# Fitting a nanobody to a bacterial aldehyde-activating protein

How can a binder satisfy exposed backbone groups, charged side chains and nonpolar surface all at once? This site on a bacterial aldehyde-activating protein presents all three, mostly on strands and loops. Every structure here comes from a model, and every effect on binding is computed from it rather than measured.

Target sequence: METNLEGGCLCGAVRYSVSGPALHTGSCHCRTCRRASSAPELPFAQFATSAFAITRGYPARYRSSPEVVRTFCRTCGSPLTYQHNGKPDRLDIMTCSLDDPDRLPPAYRVWTSHKLSWAVIGDELPAYATTRPAV

Starting nanobody: QVQLQESGGGLVQAGGSLRLSCAASGSLSRFRVVGWYRQAPGKQRELVAVIDGGRTYYADSVKGRFTISRDNAKNTVYLQMDSLRPEDTAVYYCNAGPSVVSAYEYWGQGTQVTVSS

The two are predicted to dock like this:
Amino acid sequence: METNLEGGCLCGAVRYSVSGPALHTGSCHCRTCRRASSAPELPFAQFATSAFAITRGYPARYRSSPEVVRTFCRTCGSPLTYQHNGKPDRLDIMTCSLDDPDRLPPAYRVWTSHKLSWAVIGDELPAYATTRPAV
Amino acid sequence: QVQLQESGGGLVQAGGSLRLSCAASGSLSRFRVVGWYRQAPGKQRELVAVIDGGRTYYADSVKGRFTISRDNAKNTVYLQMDSLRPEDTAVYYCNAGPSVVSAYEYWGQGTQVTVSS
Repeated sequence: METNLEGGCLCGAVRYSVSGPALHTGSCHCRTCRRASSAPELPFAQFATSAFAITRGYPARYRSSPEVVRTFCRTCGSPLTYQHNGKPDRLDIMTCSLDDPDRLPPAYRVWTSHKLSWAVIGDELPAYATTRPAV
Repeated sequence: QVQLQESGGGLVQAGGSLRLSCAASGSLSRFRVVGWYRQAPGKQRELVAVIDGGRTYYADSVKGRFTISRDNAKNTVYLQMDSLRPEDTAVYYCNAGPSVVSAYEYWGQGTQVTVSS
């Protein structure tokens, strides 16, 4: 079953839609994701880049490395997307920016070697010390 | 590979107009997103104007004074700048890419715009 999902930033200035099923869902514990969100982990859902469209406003862009662009709302700061140029046809949406984030729970965790000691994991999801192994 | 080259910058008095052009070496029609950014000395680069698909966005500081357009047949993006102010002084950069979220994007080398009081 495929449905269009919608999301946006805290203040409502930037809105988006995504179509089709999520290709992957996970949560990242790396230092960069923690700083980008100011949170102990950053849940994400991956879609085809072509499935994403801005529907209101226009996000700001931050190039956090030569390979990575992150988008966010310039008004309220909410992080929205991440893309690495090694996978230009894939796009990570910040799960908690979706209107109904419970629809896309993480299926795995990455970078648990960088997990904060007080961030207790209460699930049995596959957990990878760094990245997921390539298939 | 696409190369972007800006032209049309220069010195202009306040209240004047300039038209910037950005020529693409390949087919511009492949890019959903085209835009103009600027960077003043000591400041961060900021968005000026963008066309994203059928939508156009302007920074608040230039709304009503600047107009972005694209001509895919000529592989060119334009920025018409009217009612120029000294605060518009900056290096202006052309940008193009497949999506606002894409890590792949192309930038021009920039063209200087200087607005004297």

Residues are numbered sequentially along each chain, without an antibody numbering scheme. Each step alters the parent sequence, the best design so far, and is compared with it.

## 1. R55L

Binder Arg55, in CDR2, touches target Thr55 and hydrogen-bonds to its backbone. What does leucine do here?

Predicted affinity is essentially unchanged, so the parent sequence stays. Leu55 rests against target Tyr58 instead, and this nonpolar contact may offset the lost bond.

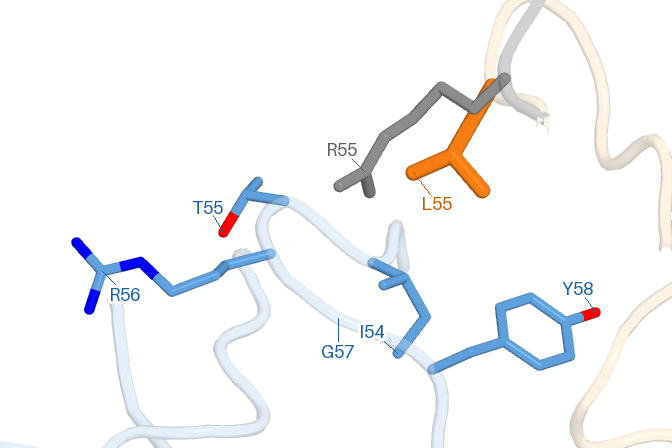
R55L near target Thr55 and Tyr58, with the old side chain gray, the new one orange and target residues blue. Only one of the repeated predictions is pictured each time, with dashes for its possible hydrogen bonds; a bond that most other predictions lack is treated as absent in the text.

## 2. R55N+Y57R

Binder Arg55 bonds to target Thr55, while binder Tyr57 lies against target Gly57 and Tyr58, bonding to the glycine's backbone. What follows from replacing both?

Predicted affinity falls sharply, and the pair is discarded. No reliable bound structure emerges. Losing the aromatic ring may matter, but the two effects cannot be separated.

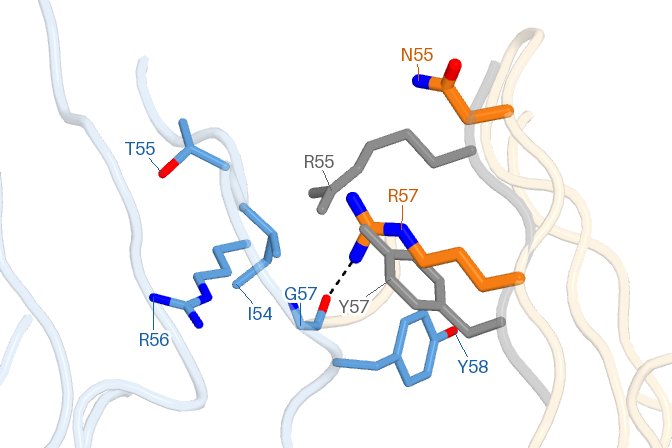
R55N+Y57R beside target Thr55, Gly57 and Tyr58.

## 3. Y104P

Binder Tyr104, in CDR3, touches target Asn85 and Pro88 and bonds to the Asn85 backbone. How does proline compare?

The two are about level by the score, and tyrosine stays. Pro104 meets both residues without the hydrogen bond, suggesting that neither this bond nor the aromatic ring is essential.

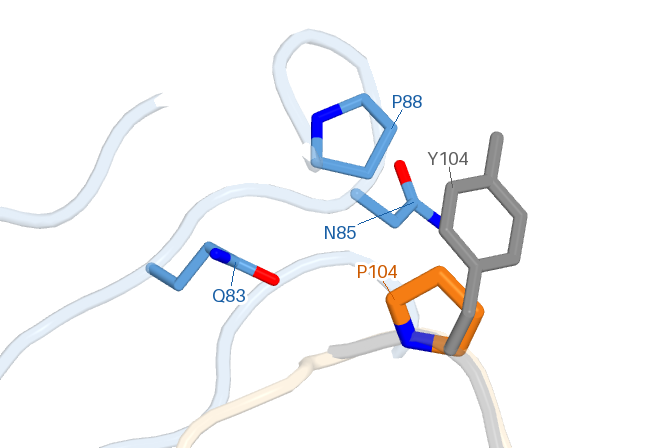
Y104P beside target Asn85 and Pro88.

## 4. V100T

Binder Val100 contacts target Tyr58, Pro59 and Arg61, with a backbone hydrogen bond to the last. What happens when a hydroxyl replaces one methyl?

The predicted effect is negative, so valine remains. Thr100 keeps the backbone bond but trades packing against Arg61 for target Ile54, while binder Asp52 loses its bond and contact with Tyr58. Added polarity may unsettle that ring's surroundings.

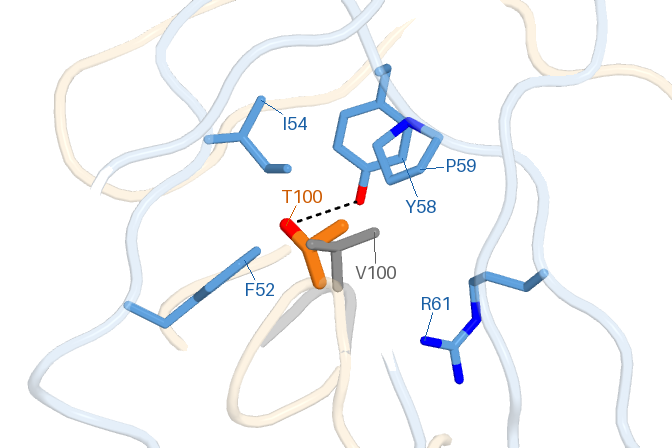
V100T among target Ile54, Tyr58, Pro59 and Arg61.

## 5. V33L+E105D

Binder Val33, in CDR1, grazes target Tyr58, and binder Glu105 forms salt bridges with target Arg61 and Arg63. What comes of lengthening the first and shortening the second?

The variant is inferior by the score and is dropped. Leu33 still only brushes Tyr58, and Asp105 keeps both bridges. Binder Asp52 again loses its hydrogen bond to Tyr58, a possible cause that cannot be assigned to either substitution.

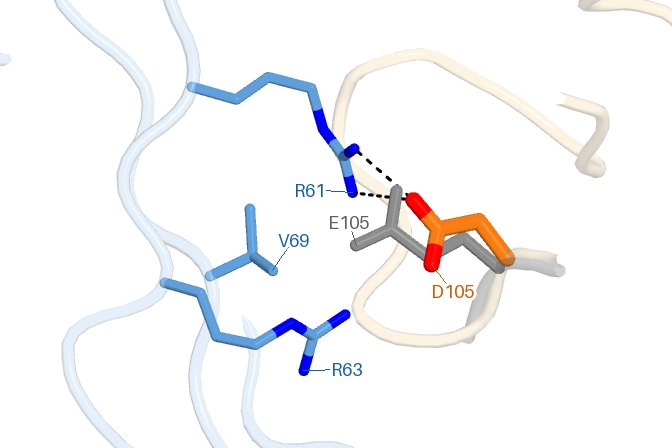
E105D facing target Arg61 and Arg63.

## 6. V50D+E105V

Binder Val50, in CDR2, leans on target Tyr58, while binder Glu105 pairs with target Arg61 and Arg63. What if the first becomes acidic and the second nonpolar?

Predicted affinity is far lower, and neither substitution is kept. The complex cannot be modelled with confidence. Charge beside the ring and loss of the salt-bridging carboxylate are both plausible causes.

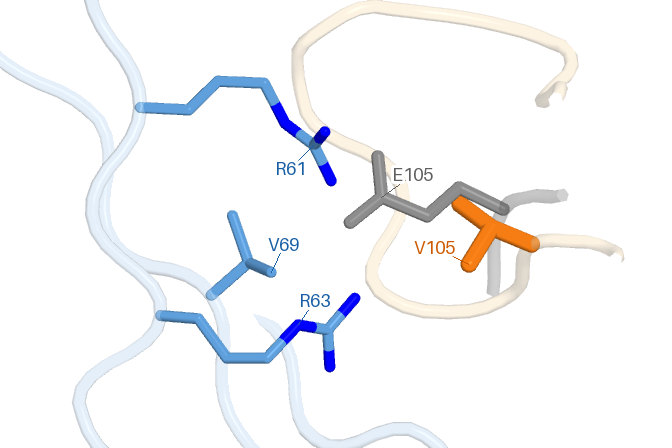
E105V near target Arg61 and Arg63.

## 7. A103S

Binder Ala103 touches target Val69 and Asn85, and its backbone bonds to target Arg63 and Gln83. What does adding a hydroxyl do?

Predicted affinity holds roughly steady, leaving alanine in place. Ser103 retains those contacts and adds hydrogen bonds to Gln83 and the Asn85 backbone. These may only repay the cost of stripping water from the hydroxyl.

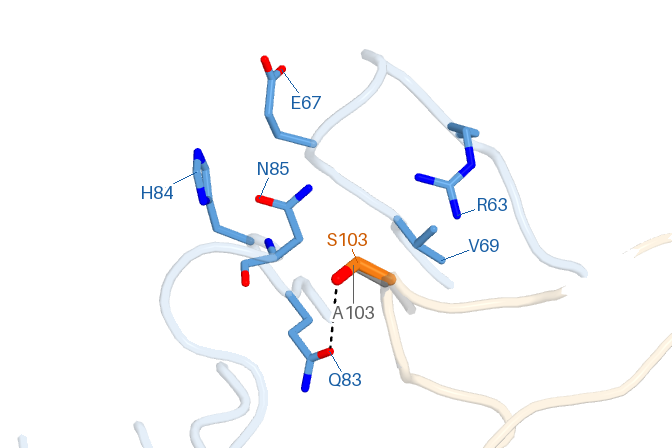
A103S among target Val69, Gln83 and Asn85.

## 8. V50D

Binder Val50 offers target Tyr58 a nonpolar surface. How does aspartate fare there as the only substitution?

It is predicted to diminish binding greatly and is rejected. Again no dependable complex emerges. V50D alone thus suffices for a loss like that in step 6, probably because a carboxylate is costly to bury against an aromatic ring.

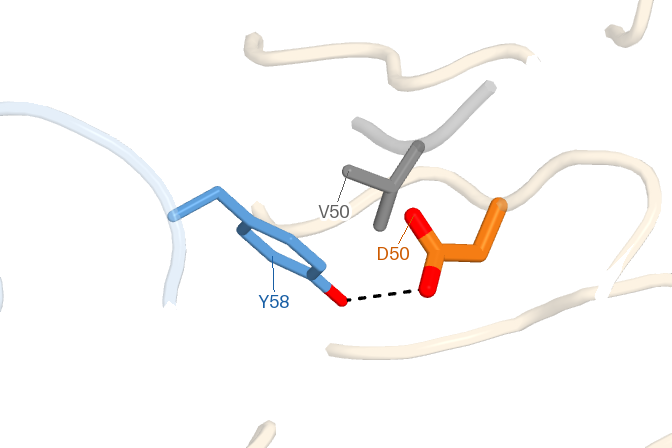
V50D beside target Tyr58.

## 9. Y57A+S99Q

Binder Tyr57 covers target Gly57 and Tyr58, while binder Ser99, in CDR3, scarcely reaches target Thr49 and Arg61. What results from trimming one and extending the other?

Predicted affinity falls, and the parent sequence stands. Gln99 bonds to the backbone of target Phe52, but Ala57 touches only Tyr58, giving up the contact and bond with Gly57. Losing the ring may outweigh the new bond.

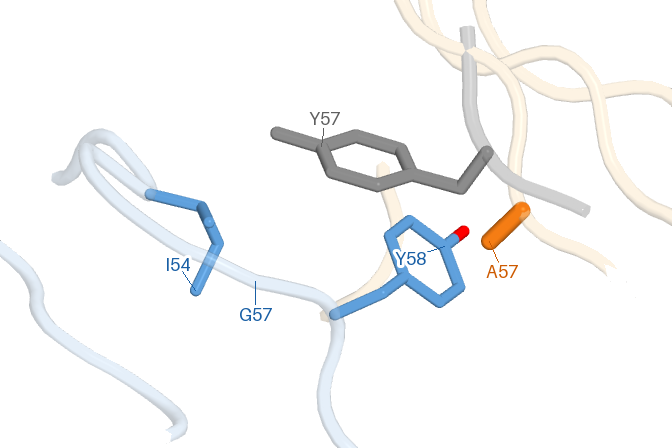
Y57A beside target Gly57 and Tyr58.

## 10. S99N+V101A

Binder Ser99 makes glancing contact with target Thr49 and Arg61, and binder Val101 nestles against target Phe52, Thr81 and Leu91. How do asparagine and alanine compare?

Predicted affinity rises, and this becomes the parent sequence. Asn99 touches Thr49 and bonds to the backbones of Thr49 and Phe52, while Ala101 keeps Thr81 and Leu91. Binder Val100 now reaches target Ile54, and binder Ser102 bonds to target Gln83. The loop may seat better, though neither substitution can take sole credit.

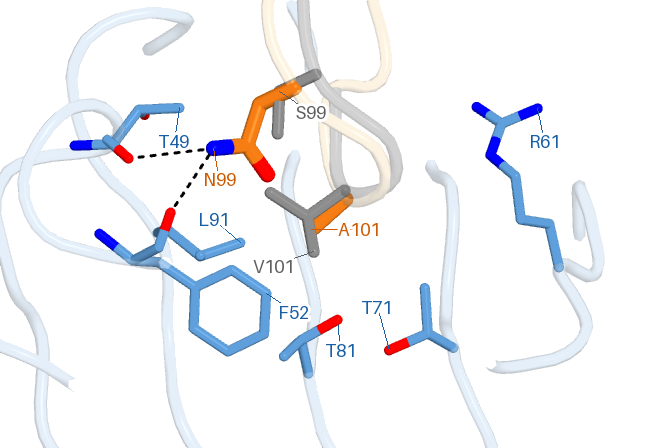
S99N+V101A among target Thr49, Phe52, Thr81 and Leu91.

## 11. V100A

Binder Val100 now contacts target Ile54, Tyr58, Pro59 and Arg61. What is the effect of removing two methyl groups?

The variant is superior by the score and is carried forward. Ala100 retains just the Tyr58 contact and the backbone bond to Arg61. The contacts do not explain the gain, although relief of crowding is possible.

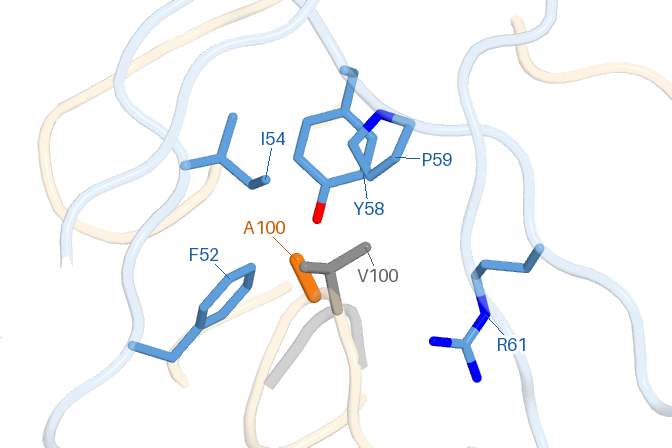
V100A among target Ile54, Tyr58, Pro59 and Arg61.

## 12. Y57D+A100V

Binder Tyr57 rests on target Gly57 and Tyr58; binder Ala100 touches Tyr58 and bonds to target Arg61. What does aspartate do alongside a restored valine?

The predicted effect is strongly negative, so both are set aside. Val100 recovers its former contacts, and Asp57 loses Gly57. Reversing step 11 presumably explains part of the drop, with an acid in place of the ring likely adding the rest.

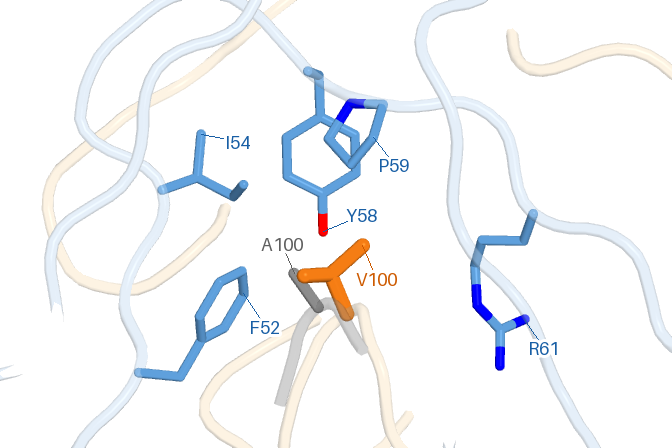
A100V near target Ile54, Tyr58, Pro59 and Arg61.

## 13. Y57G+A103I

Binder Tyr57 spans target Gly57 and Tyr58. Binder Ala103 meets target Val69, Gln83 and Asn85, its backbone bonding to Arg63 and Gln83. What if the first shrinks and the second grows?

This pair is far inferior by the score and is not retained. Binder Gly57 makes no lasting contact. Ile103 reaches target Glu67 and Val68 but loses the bond to Arg63, and binder Glu105 loses its bridge to that arginine. Crowding and the missing ring may both contribute.

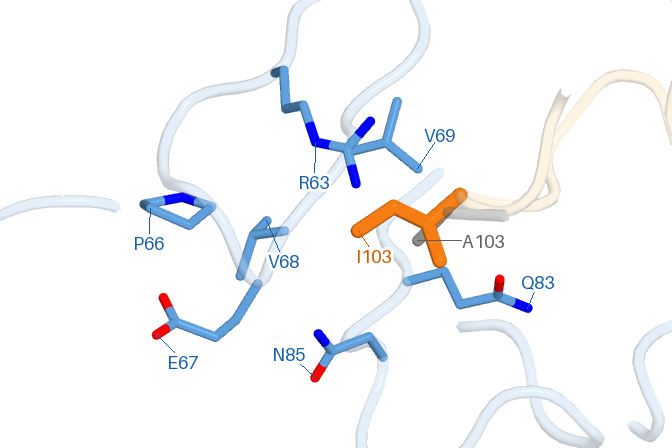
A103I among target Arg63, Glu67, Val68 and Val69.

## 14. V50Y+Y57R

Binder Val50 and Tyr57 both adjoin target Tyr58, and Tyr57 also meets target Gly57. How do tyrosine and arginine fare in their places?

Predicted affinity is much lower, leaving the parent sequence unchanged. With no trustworthy bound structure, the cause is uncertain: Tyr50 may be too bulky, and Arg57 also appears in the large loss of step 2.

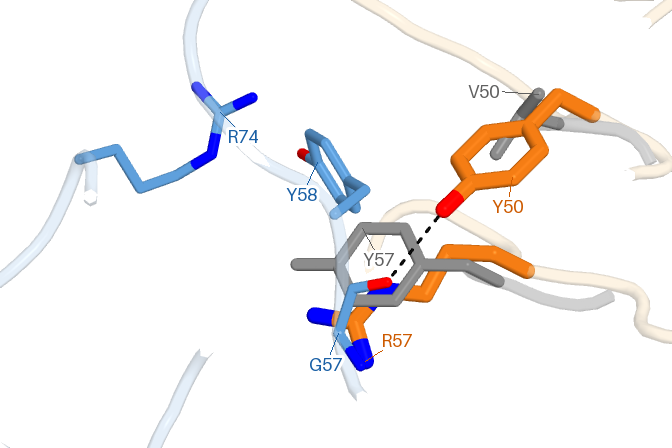
V50Y+Y57R near target Gly57, Tyr58 and Arg74.

## 15. Y57W+Y104T

Binder Tyr57 contacts target Gly57 and Tyr58, while binder Tyr104 touches target Asn85 and Pro88 and bonds to the Asn85 backbone. What follows from enlarging one ring and removing the other?

The pair is predicted to boost binding and is kept. Trp57 preserves both contacts and reaches target Arg74. Thr104 only skims target Gln83 and Asn85, and binder Ser102 loses its bond to Gln83. The broader indole surface is a plausible source of the gain, but Y57W is not tested alone.

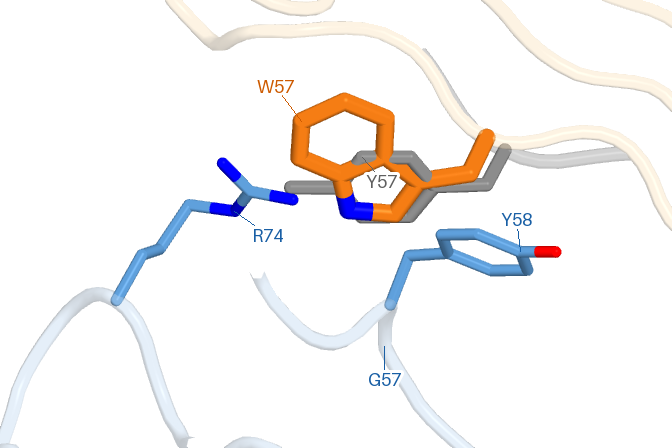
Y57W beside target Gly57, Tyr58 and Arg74.

## What this target wants from a binder

The best design carries Y57W+S99N+V100A+A101 in its interface along with Thr104; written fully as substitutions, it is Y57W+S99N+V100A+V101A+Y104T. Its predicted affinity is far higher than the starting nanobody's, and its interface is modelled with confidence.

Final sequence: QVQLQESGGGLVQAGGSLRLSCAASGSLSRFRVVGWYRQAPGKQRELVAVIDGGRTWYADSVKGRFTISRDNAKNTVYLQMDSLRPEDTAVYYCNAGPNAASATEYWGQGTQVTVSS

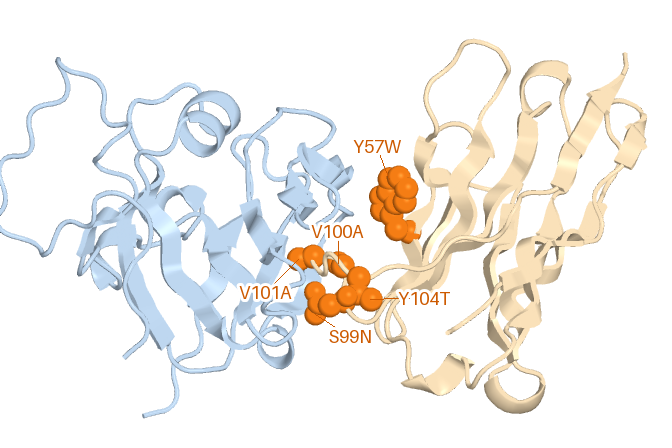
The final complex, with the target pale blue, the binder pale orange and side chains that differ from the start as orange spheres.

The predictions favor surrounding target Tyr58 with binder Leu47, Val50, a hydrogen-bonding Asp52 and a large aromatic at position 57. In CDR3, they favor Asn99 bonding to the target backbone, small side chains at 100, 101 and 103, and an acid at 105 facing target Arg61 and Arg63. The backbone of binder residues 100, 102 and 103 supplies further hydrogen bonds, while positions 55 and 104 appear more tolerant.

They disfavor an acid at binder position 50 and branched side chains at 100. Nonaromatic residues at 57 and bulk at 50 or 103 also look unfavorable, although that evidence comes only from paired substitutions.